How does a nanobody grip a stretch of β-sheet where hydrophobic side chains sit among carboxylates and amides? It has to cover the greasy patches without stranding polar groups that give up their water. That is the problem at this site on dihydrolipoamide dehydrogenase from Bacteroidota (the sequence may be just one domain of it). Every structure and binding effect below is computed, and nothing has been measured.

Target: MKKLFSILFMTTFLFAACEGDQGPQGPPGPPGEDGFDGIDGLGYTYEQTFNFDYFADTNTYSYFINIPDEVATVNPQADAVLVYRLEVVEDNDGNDVDTWSLIPQNFFLDEGTIQYVYNHTAGDVEVLIDGNFDLSNLDSFFVENQTFRIVVLPSDTFAEDTGINVSSYNAVMNALDLKESDVKKVEAIK

Starting nanobody: QVQLQESGGGLVQAGGSLRLSCAASGTTFRVIWMGWYRQAPGKERELVAGINSGGYTNYADSVKSRFTISRDNAKNTVYLQMNSLKPEDTAVYYCAAALFLDHTRRYWGQGTQVTVSS

Here is the predicted structure of the unmutated complex.
């Protein structure tokens, strides 16, 4: 039974080939010193901005995000895939601050409830909006110009007991030793 | 392979009731929508009722207030409670489903006959 893939996303582990191939080349300064560099930086976090498509027969919005080929070579069937939604908020000083919320994300509106959800294959992520009222006139705030980041967590890099708070985008990026400059922006698919 | 299994069809007198069930199996993907269509001889297949995984329901005008659709998401099962049946409700009733990650595809049951005698 491979527990790495079956149920676990960030709490499972490495192919036996984790040692030696992509071992730490530079000295990372990770929390608690993970020592791994089985993560090839730019291959693990992607950003895409898109408009959702409405499907009247199911009363849902959805969009497919491709997982780039270089990520697929890392064994995305065994790896965890996390999806974060961008909201830009204004802080007390009037500055715009990006916030990244882990999907699923619920909104309780006057009309009812909507939820952002996702699922994935080895090569694609589908993000979908579901809800308990007619979504055909859902406010464009929820469906147009939506930005998502997809973080692929190699199963071999993270053990179940790493203690990483996956609801915090920053904590995950820090654990992967990834910086904002490592995020690859991907053109929306047709 | 995704399979939809309908049950509950049969013969009933006008004014009576039937409850159709349909269970989806053979998939690990979330079933985002389930519904019932019907087709009478010589007529086009028409949507009777649908329900998405969020609980939003819609009905054909001809069955509104008489039919109630519901679902058990844990069992991937949809139900159609048909009350105050009329002879014009006589048709083959087909269960249909749409799945996460396969949104444009529809899966269909084999159909169950509902016959309403006058």
């Amino acid at each position: 039974m491979k527990k790495l893939f079956s149920i676990l996303f960030m709490t499972t582990f490495l192919f036996a080939a984790c040692e030696g191939d992509q071992g730490p080349q530079g000295p990372p300064g990770p929390p608690g010193e993970d020592g791994f560099d089985g993560i090839d930086g730019l291959g693990y976090t992607y950003e895409q901005t898109f408009n959702f498509d409405y499907f009247a027969d199911t009363n849902t919005y959805s969009y497919f995000i491709n997982i780039p080929d270089e990520v697929a070579t890392v064994n995305p069937q065994a790896d965890a895939v996390l999806v974060y939604r961008l909201e830009v908020v204004e802080d007390n000083d009037g500055n715009d601050v990006d916030t990244w919320s882990l999907i699923p994300q619920n909104f309780f509106l006057d009309e009812g409830t909507i939820q952002y959800v996702y699922n994935h294959t080895a090569g694609d992520v589908e993000v979908l909006i579901d809800g308990n009222f007619d979504l055909s006139n859902l406010d464009s705030f929820f469906v147009e110009n939506q930005t998502f980041r997809i973080v692929v967590l190699p199963s071999d890099t993270f053990a179940e007991d790493t203690g990483i708070n996956v609801s915090s985008y920053n904590a995950v990026m820090n654990a992967l030793d990834l910086k904002e400059s490592d995020v690859k922006k991907v053109e929306a698919i047709k | 392979q995704v399979q939809l299994q309908e049950s509950g069809g049969g013969l009933v007198q006008a004014g009576g009731s039937l409850r159709l069930s349909c269970a989806a199996s053979g998939t690990t993907f979330r079933v985002i929508w389930m519904g019932w269509y019907r087709q009478a001889p010589g007529k086009e297949r028409e949507l009777v009722a649908g329900i998405n995984s969020g609980g939003y329901t819609n009905y054909a005008d001809s069955v509104k207030s008489r039919f109630t659709i519901s679902r058990d998401n844990a069992k991937n099962t949809v139900y159609l409670q048909m009350n105050s049946l009329k002879p014009e409700d006589t048709a083959v009733y087909y269960c249909a489903a749409a799945l996460f990650l396969d949104h444009t595809r529809r899966y269909w049951g084999q159909g169950t006959q509902v016959t309403v005698s006058s």

Numbering runs sequentially along each chain, with no antibody scheme. At the start, the binder's CDR3 lays Phe100 and Leu101 across the target's strands, CDR2 meets the adjoining loops through Asn52 and Tyr56, and CDR1 supplies a salt bridge from Arg30. In each step, a script makes one or more swaps in the best binder so far, the parent.

Step 1 is N52K in CDR2, where Asn52 hydrogen-bonds to the backbone of target Thr58, Asn59 and Gly131. The variant is predicted to bind far worse, and no reliable pose emerges. Lysine is probably too long to fit where a short amide links these pieces of backbone.

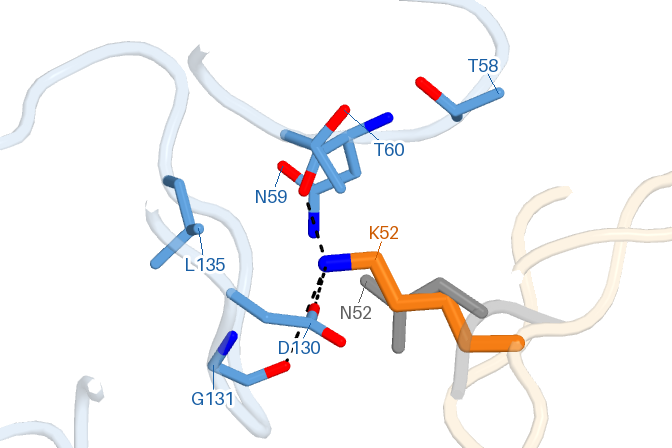
N52K near target Thr58, Asn59 and Gly131, with the old side chain gray, the new one orange and target residues blue. These views use one predicted model apiece and draw its polar contacts as dashes; the description keeps to bonds found in a majority of the models.

Step 2 combines S53H+L101R. In CDR2, Ser53 hydrogen-bonds to target Asp130, while Leu101 rests against target Phe64, Asn119, His120 and Glu126. The predicted effect is positive, and this becomes the parent. His53 only grazes Asp130, but Arg101 gains a salt bridge to target Asp124 while keeping the Phe64 contact and a backbone hydrogen bond to Glu126. Arginine plausibly suits this spot by offering both a greasy stem and a charged tip, though neither swap is tested alone.

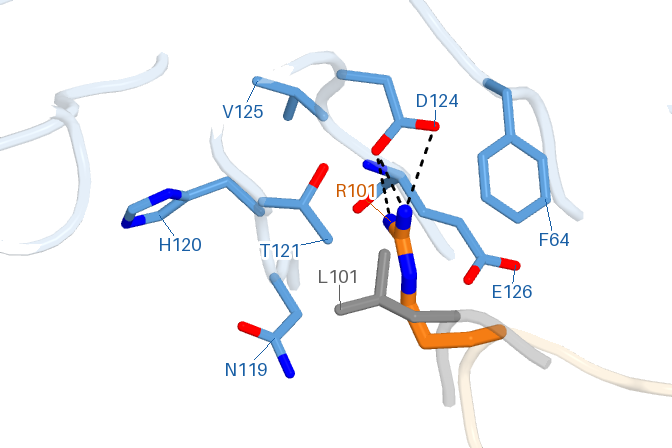
L101R with target Phe64, Asp124 and Glu126.

Step 3, Y56Q+R106M, replaces a ring lying against target Asn59, Asn132, Phe133 and Asp134, along with a CDR3 arginine paired with target Asp57. By the score it is far inferior. Gln56 hydrogen-bonds to Asn59 but misses Asp134, Met106 finds no lasting partner, and binder Asn52 loses its bonds to target Thr58 and Asp130. Either swap could contribute.

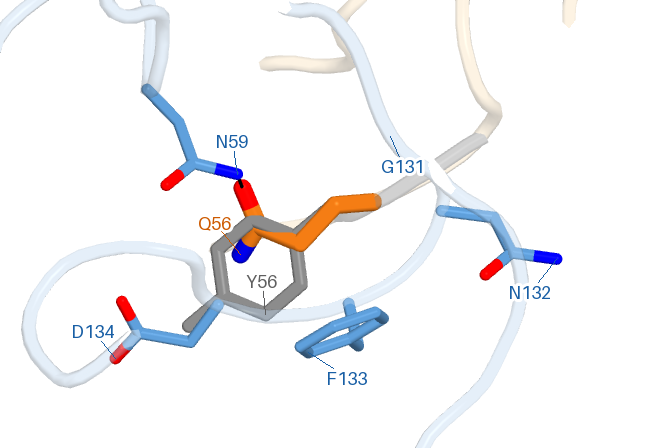
Y56Q near target Asn59 and Asn132 to Asp134, with the old binder overlaid on the new pose.

Step 4 makes F100R+H103I in CDR3. Phe100 covers target Val117, Tyr118, Asn119, Glu126 and Leu128, and His103 touches target Phe55 and Leu128 while hydrogen-bonding to Ser62 and Glu126. The pair is predicted to bind worse. In a shifted pose, Arg100 reaches target Glu19 and the Tyr118 backbone but leaves Val117 and Leu128, and Ile103 keeps only Phe55. A new salt bridge apparently cannot repay the lost packing and hydrogen bonds.

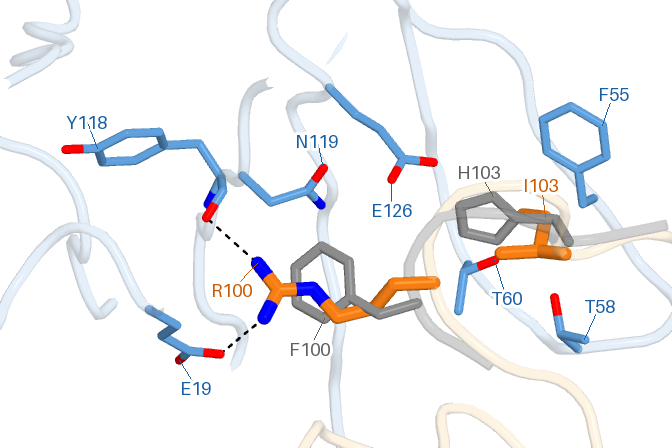
F100R+H103I with target Glu19, Phe55, Tyr118 and Glu126, the old binder laid onto the new pose.

Step 5 tries R106S, at the arginine paired with target Asp57. Predicted binding is about unchanged, so the parent stays. Ser106 makes no stable contact, but binder Arg105 now engages Asp57 and its backbone. The salt bridge looks dispensable, perhaps because this neighbor compensates.

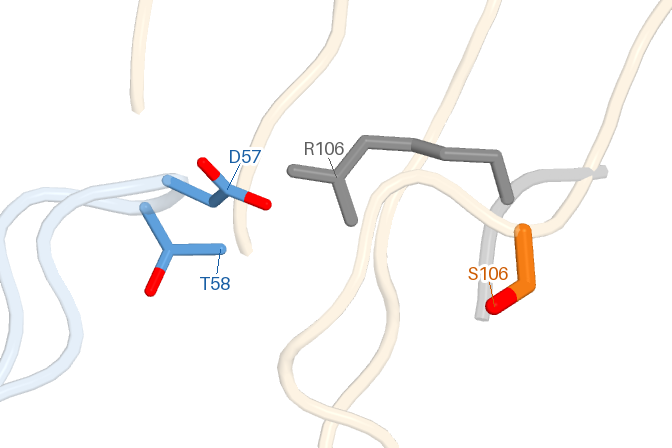
R106S beside target Asp57 and Thr58.

Step 6 is Y56N, at the ring spanning target Asn59 and Asn132 to Asp134. The predicted effect is negative. Asn56 hydrogen-bonds to Asn59 and still touches Asn132 and Phe133, but loses Asp134, and binder Asn52 lets go of target Thr58. A small amide likely covers this loop less well than a broad ring.

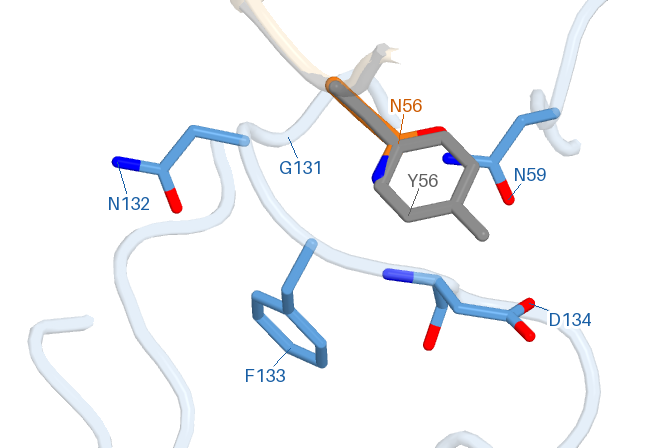
Y56N with target Asn59, Asn132, Phe133 and Asp134.

Step 7, G54I+Y56A, changes that same tyrosine and the CDR2 glycine whose backbone hydrogen-bonds to target Asp130. The result is far inferior by the score. With no trustworthy pose to inspect, crowding at 54 and lost surface at 56 are only guesses.

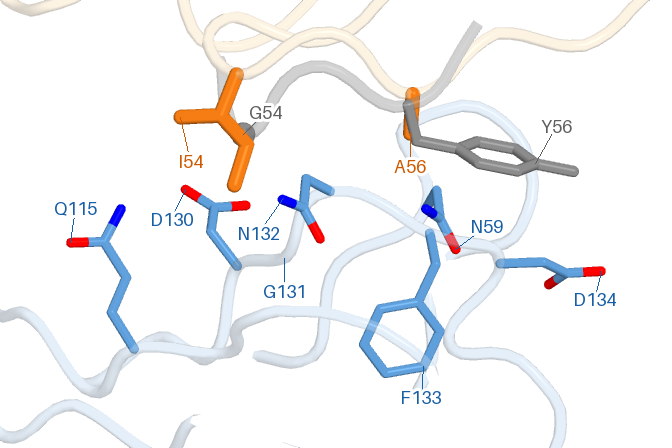
G54I+Y56A near target Asn59 and Asp130 to Asp134.

Step 8 changes the glycine next to target Asp130 on its own, with G54E. This design is predicted to bind far worse. Glu54 presses against target Asp130, Gly131 and Asn132, the pose moves, and binder Ile32 and Asn52 both lose target Thr58. Repulsion between the carboxylates is a likely cause, though losing glycine's compactness and flexibility may also matter.

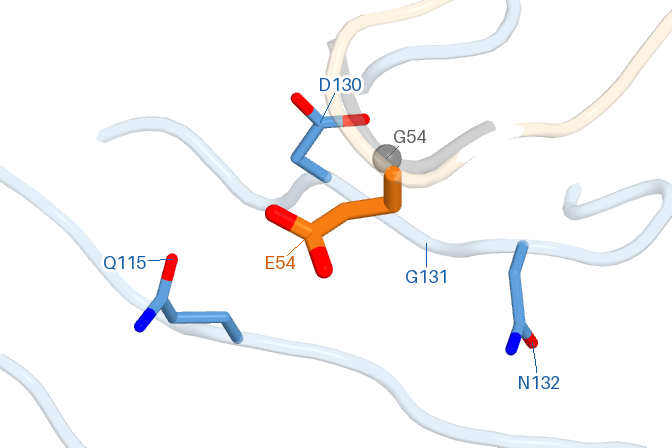
G54E among target Gln115, Asp130, Gly131 and Asn132.

Step 9, Y56F, removes the hydroxyl from the ring lying on target Asn59 and Asn132 to Asp134. The predicted effect is neutral, and the parent is kept. Phe56 touches the same residues, although binder Asn52 loses its bond to target Asp130. The ring seems to be the useful part of this tyrosine.

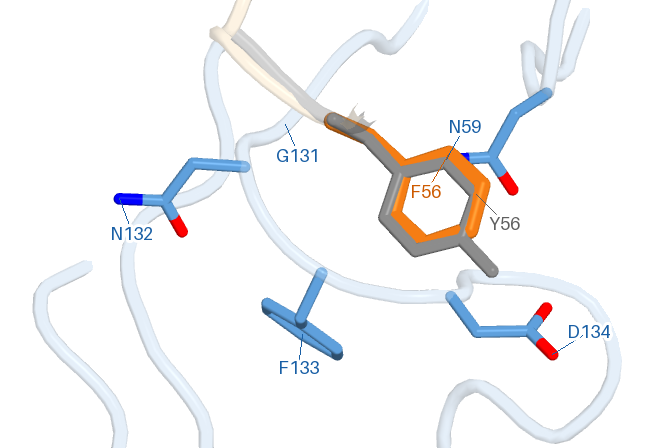
Y56F against target Asn59 and Gly131 to Asp134.

Step 10 is F100M, where the phenyl ring sits over target Val117, Tyr118, Asn119, Glu126 and Leu128. It is superior by the score and becomes the parent. Met100 contacts the same set in a shifted pose, while binder Asn52 loses its bond to target Asp130. The contacts alone don't explain the gain, but a flexible hydrophobic chain may settle onto the sheet more easily.

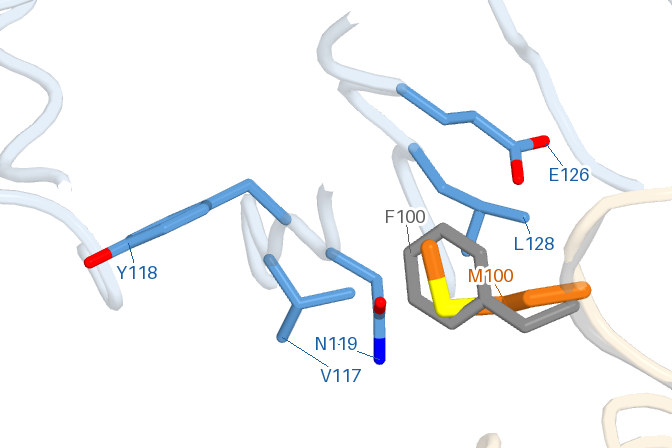
F100M over target Val117, Tyr118, Asn119, Glu126 and Leu128, with the old binder superposed on the new pose.

Step 11 brings F29I+W33F to CDR1, where Phe29 touches target Asn119 and Trp33 touches target Thr58. The score is about level, and neither swap is kept. Ile29 hardly reaches Asn119, while Phe33 still meets Thr58, suggesting that a smaller ring can serve there.

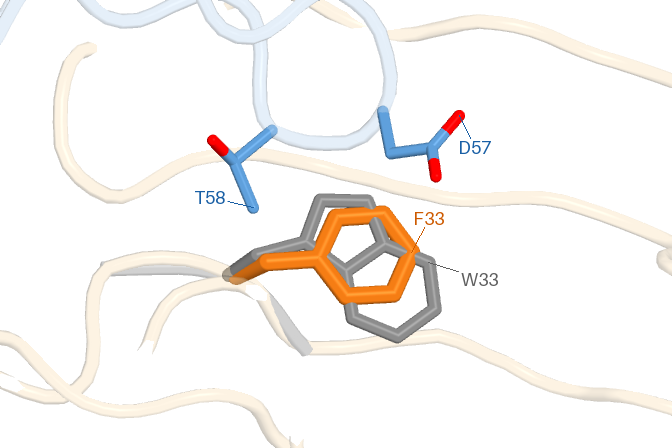
W33F next to target Asp57 and Thr58.

Step 12 is I32Y+Y56H. In CDR1, Ile32 contacts target Thr58 and Leu128, and Tyr56 occupies its usual patch around target Phe133. The predicted effect is strongly negative. Tyr32 has no steady partner, His56 retains only target Asn132, and in the altered pose binder Arg30 loses target Gln115 and Val117. Tyrosine may be too bulky at 32, histidine too small and polar at 56, or both.

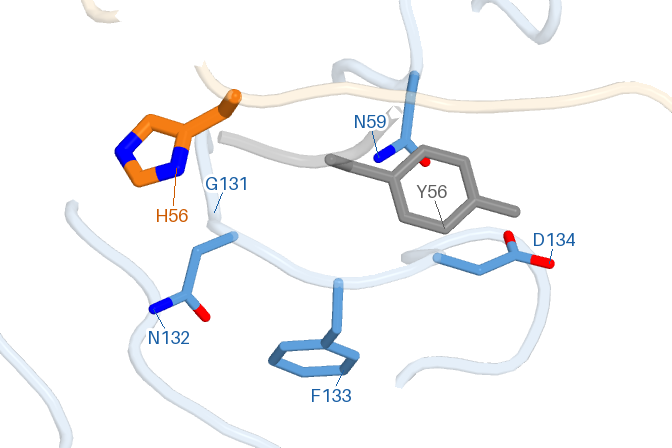
Y56H with target Asn59 and Gly131 to Asp134.

Step 13 makes H53K+H103R. His53 merely brushes target Asp130, whereas His103 leans on target Phe55 and hydrogen-bonds to Glu126. Binding is predicted to be far worse. Lys53 still scarcely meets Asp130, and Arg103 keeps Phe55 but bonds to target Thr60 in place of Glu126. Neither new cation forms a salt bridge, so positive charge seems to need the right geometry even on an acidic surface.

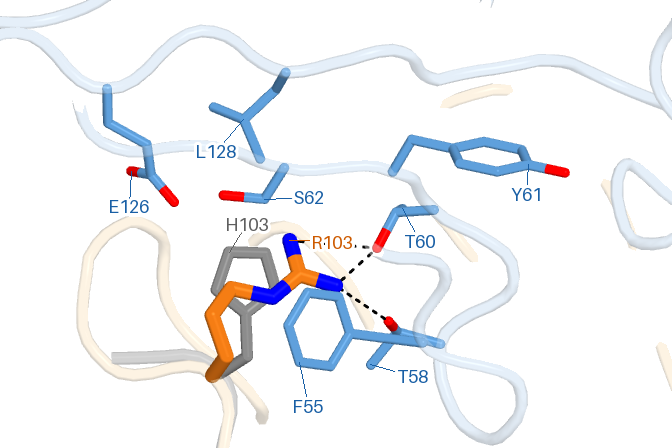
H103R among target Phe55, Thr60, Ser62 and Glu126.

Step 14, F29Y+G55I, alters the ring touching target Asn119 and a CDR2 glycine at the fringe of target Gly131 and Asn132. It roughly ties with the parent, which stays. Both new residues keep the old contacts, though binder Asn52 loses its bond to target Thr58. Binder position 55 appears to have room for a side chain without gaining from one.

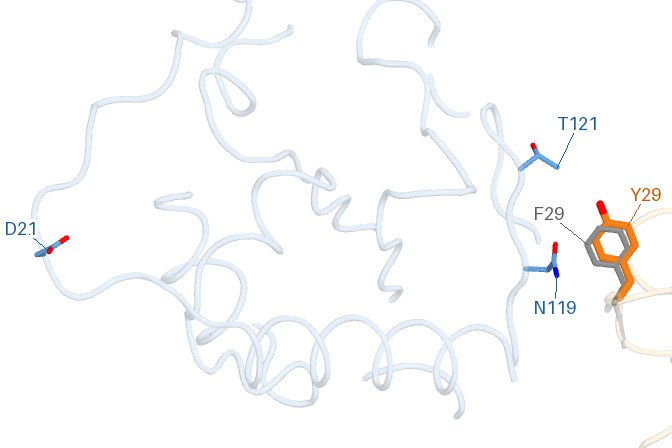
F29Y near target Asp21, Asn119 and Thr121.

Step 15 repeats Y56F on the Met100 parent, where the tyrosine still covers target Asn59 and Asn132 to Asp134. Predicted binding hardly changes, and the swap is dropped. The pose moves, yet Phe56 holds the same partners, again suggesting that the hydroxyl is optional.

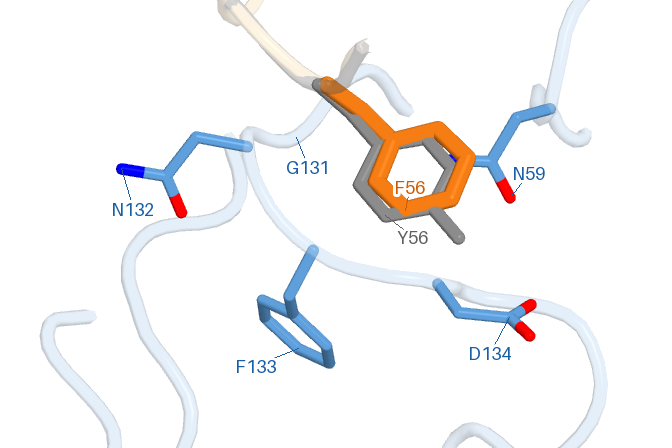
Y56F by target Asn59 and Asn132 to Asp134, with the old binder overlaid on the new pose.

Step 16, Y56F+R101H, joins that swap to one at the arginine that touches target Phe64 and Asn119 and pairs with Asp124. The two designs are comparable by the score, so the parent stands. Phe56 keeps its patch, and His101 preserves the packing and backbone bond while hydrogen-bonding to target Asp124 and Glu126. Hydrogen bonds can apparently stand in for the salt bridge.

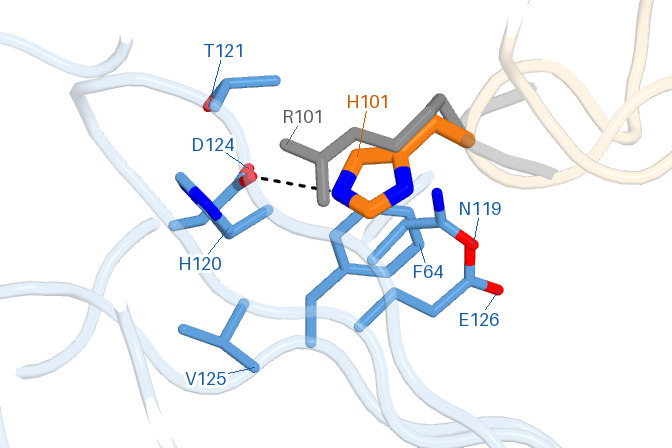
R101H with target Phe64, Asn119, Asp124 and Glu126, the old binder laid onto the new pose.

Step 17 is R30T+I32V. Arg30 pairs with target Asp130, hydrogen-bonds to Gln115 and lies along Val117, while Ile32 spans target Thr58 and Leu128. This variant is predicted to bind worse. Thr30 makes no lasting contact and Val32 keeps only Thr58, although binder His53 picks up a bond to Asp130. Both shorter side chains seem to lack reach, and their effects can't be separated.

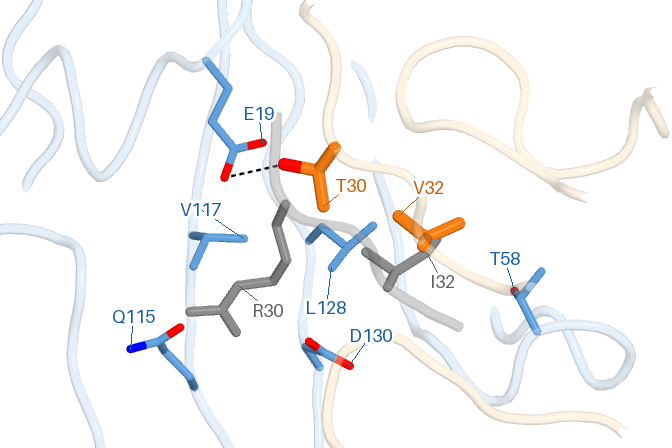
R30T+I32V with target Thr58, Gln115, Val117, Leu128 and Asp130.

Step 18 tries F29T, at the ring resting on target Asn119. The predicted effect is positive, and the swap is kept. Thr29 only skims Asn119, while binder Asn52 regains its hydrogen bond to target Asp130. Ile29 also gave up most of the Asn119 contact, with no gain in its paired test, so the local contacts don't explain this result. An indirect effect on how the loops sit is possible.

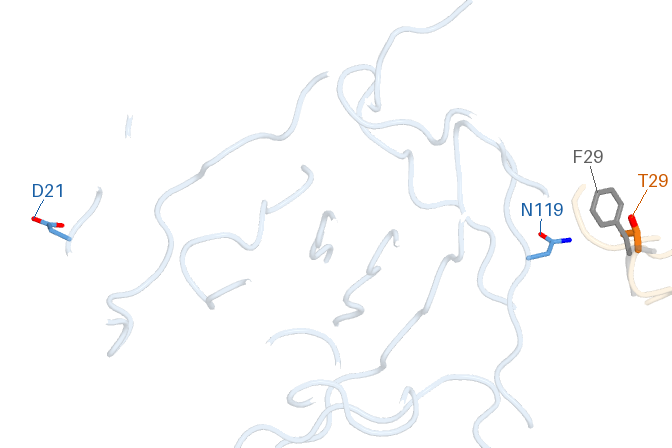
F29T beside target Asp21 and Asn119.

The best design overall carries F29T+S53H+F100M+L101R. It is predicted to bind far better than the start, and its interface is modelled with confidence.

Final nanobody: QVQLQESGGGLVQAGGSLRLSCAASGTTTRVIWMGWYRQAPGKERELVAGINHGGYTNYADSVKSRFTISRDNAKNTVYLQMNSLKPEDTAVYYCAAALMRDHTRRYWGQGTQVTVSS

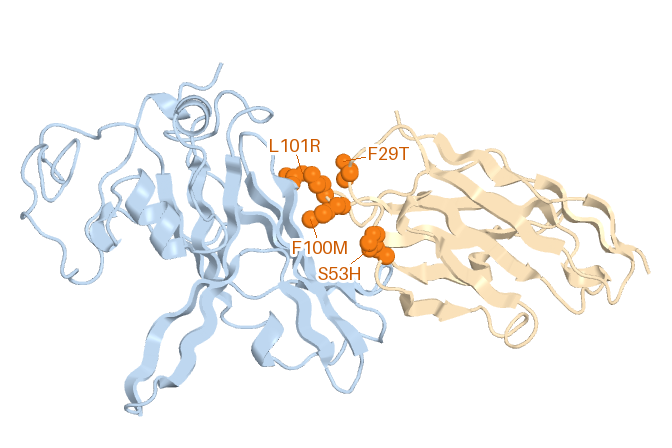
The whole final complex, with the target pale blue, the binder pale orange and side chains that differ from the start as orange spheres.

For this target, the predictions favor a CDR3 with a hydrophobic residue at 100, methionine ahead of phenylalanine, over target Val117 and Leu128. At 101 they favor arginine or histidine, which can lie against target Phe64 while reaching Asp124, and at 103 a histidine that meets target Phe55 and Glu126. In CDR2 they favor Asn52 for its bonds to the target backbone, glycine at 54, and tyrosine or phenylalanine at 56. In CDR1 they favor threonine at 29 and keeping Arg30 and Ile32, although the evidence for 30, 32 and 103 comes only from paired swaps.

Binder positions 33, 55 and 106 look more forgiving. The predictions argue against lysine at 52, an acid at 54 beside target Asp130, small or amide side chains at 56, and extra positive charge that comes at the cost of existing packing or hydrogen bonds.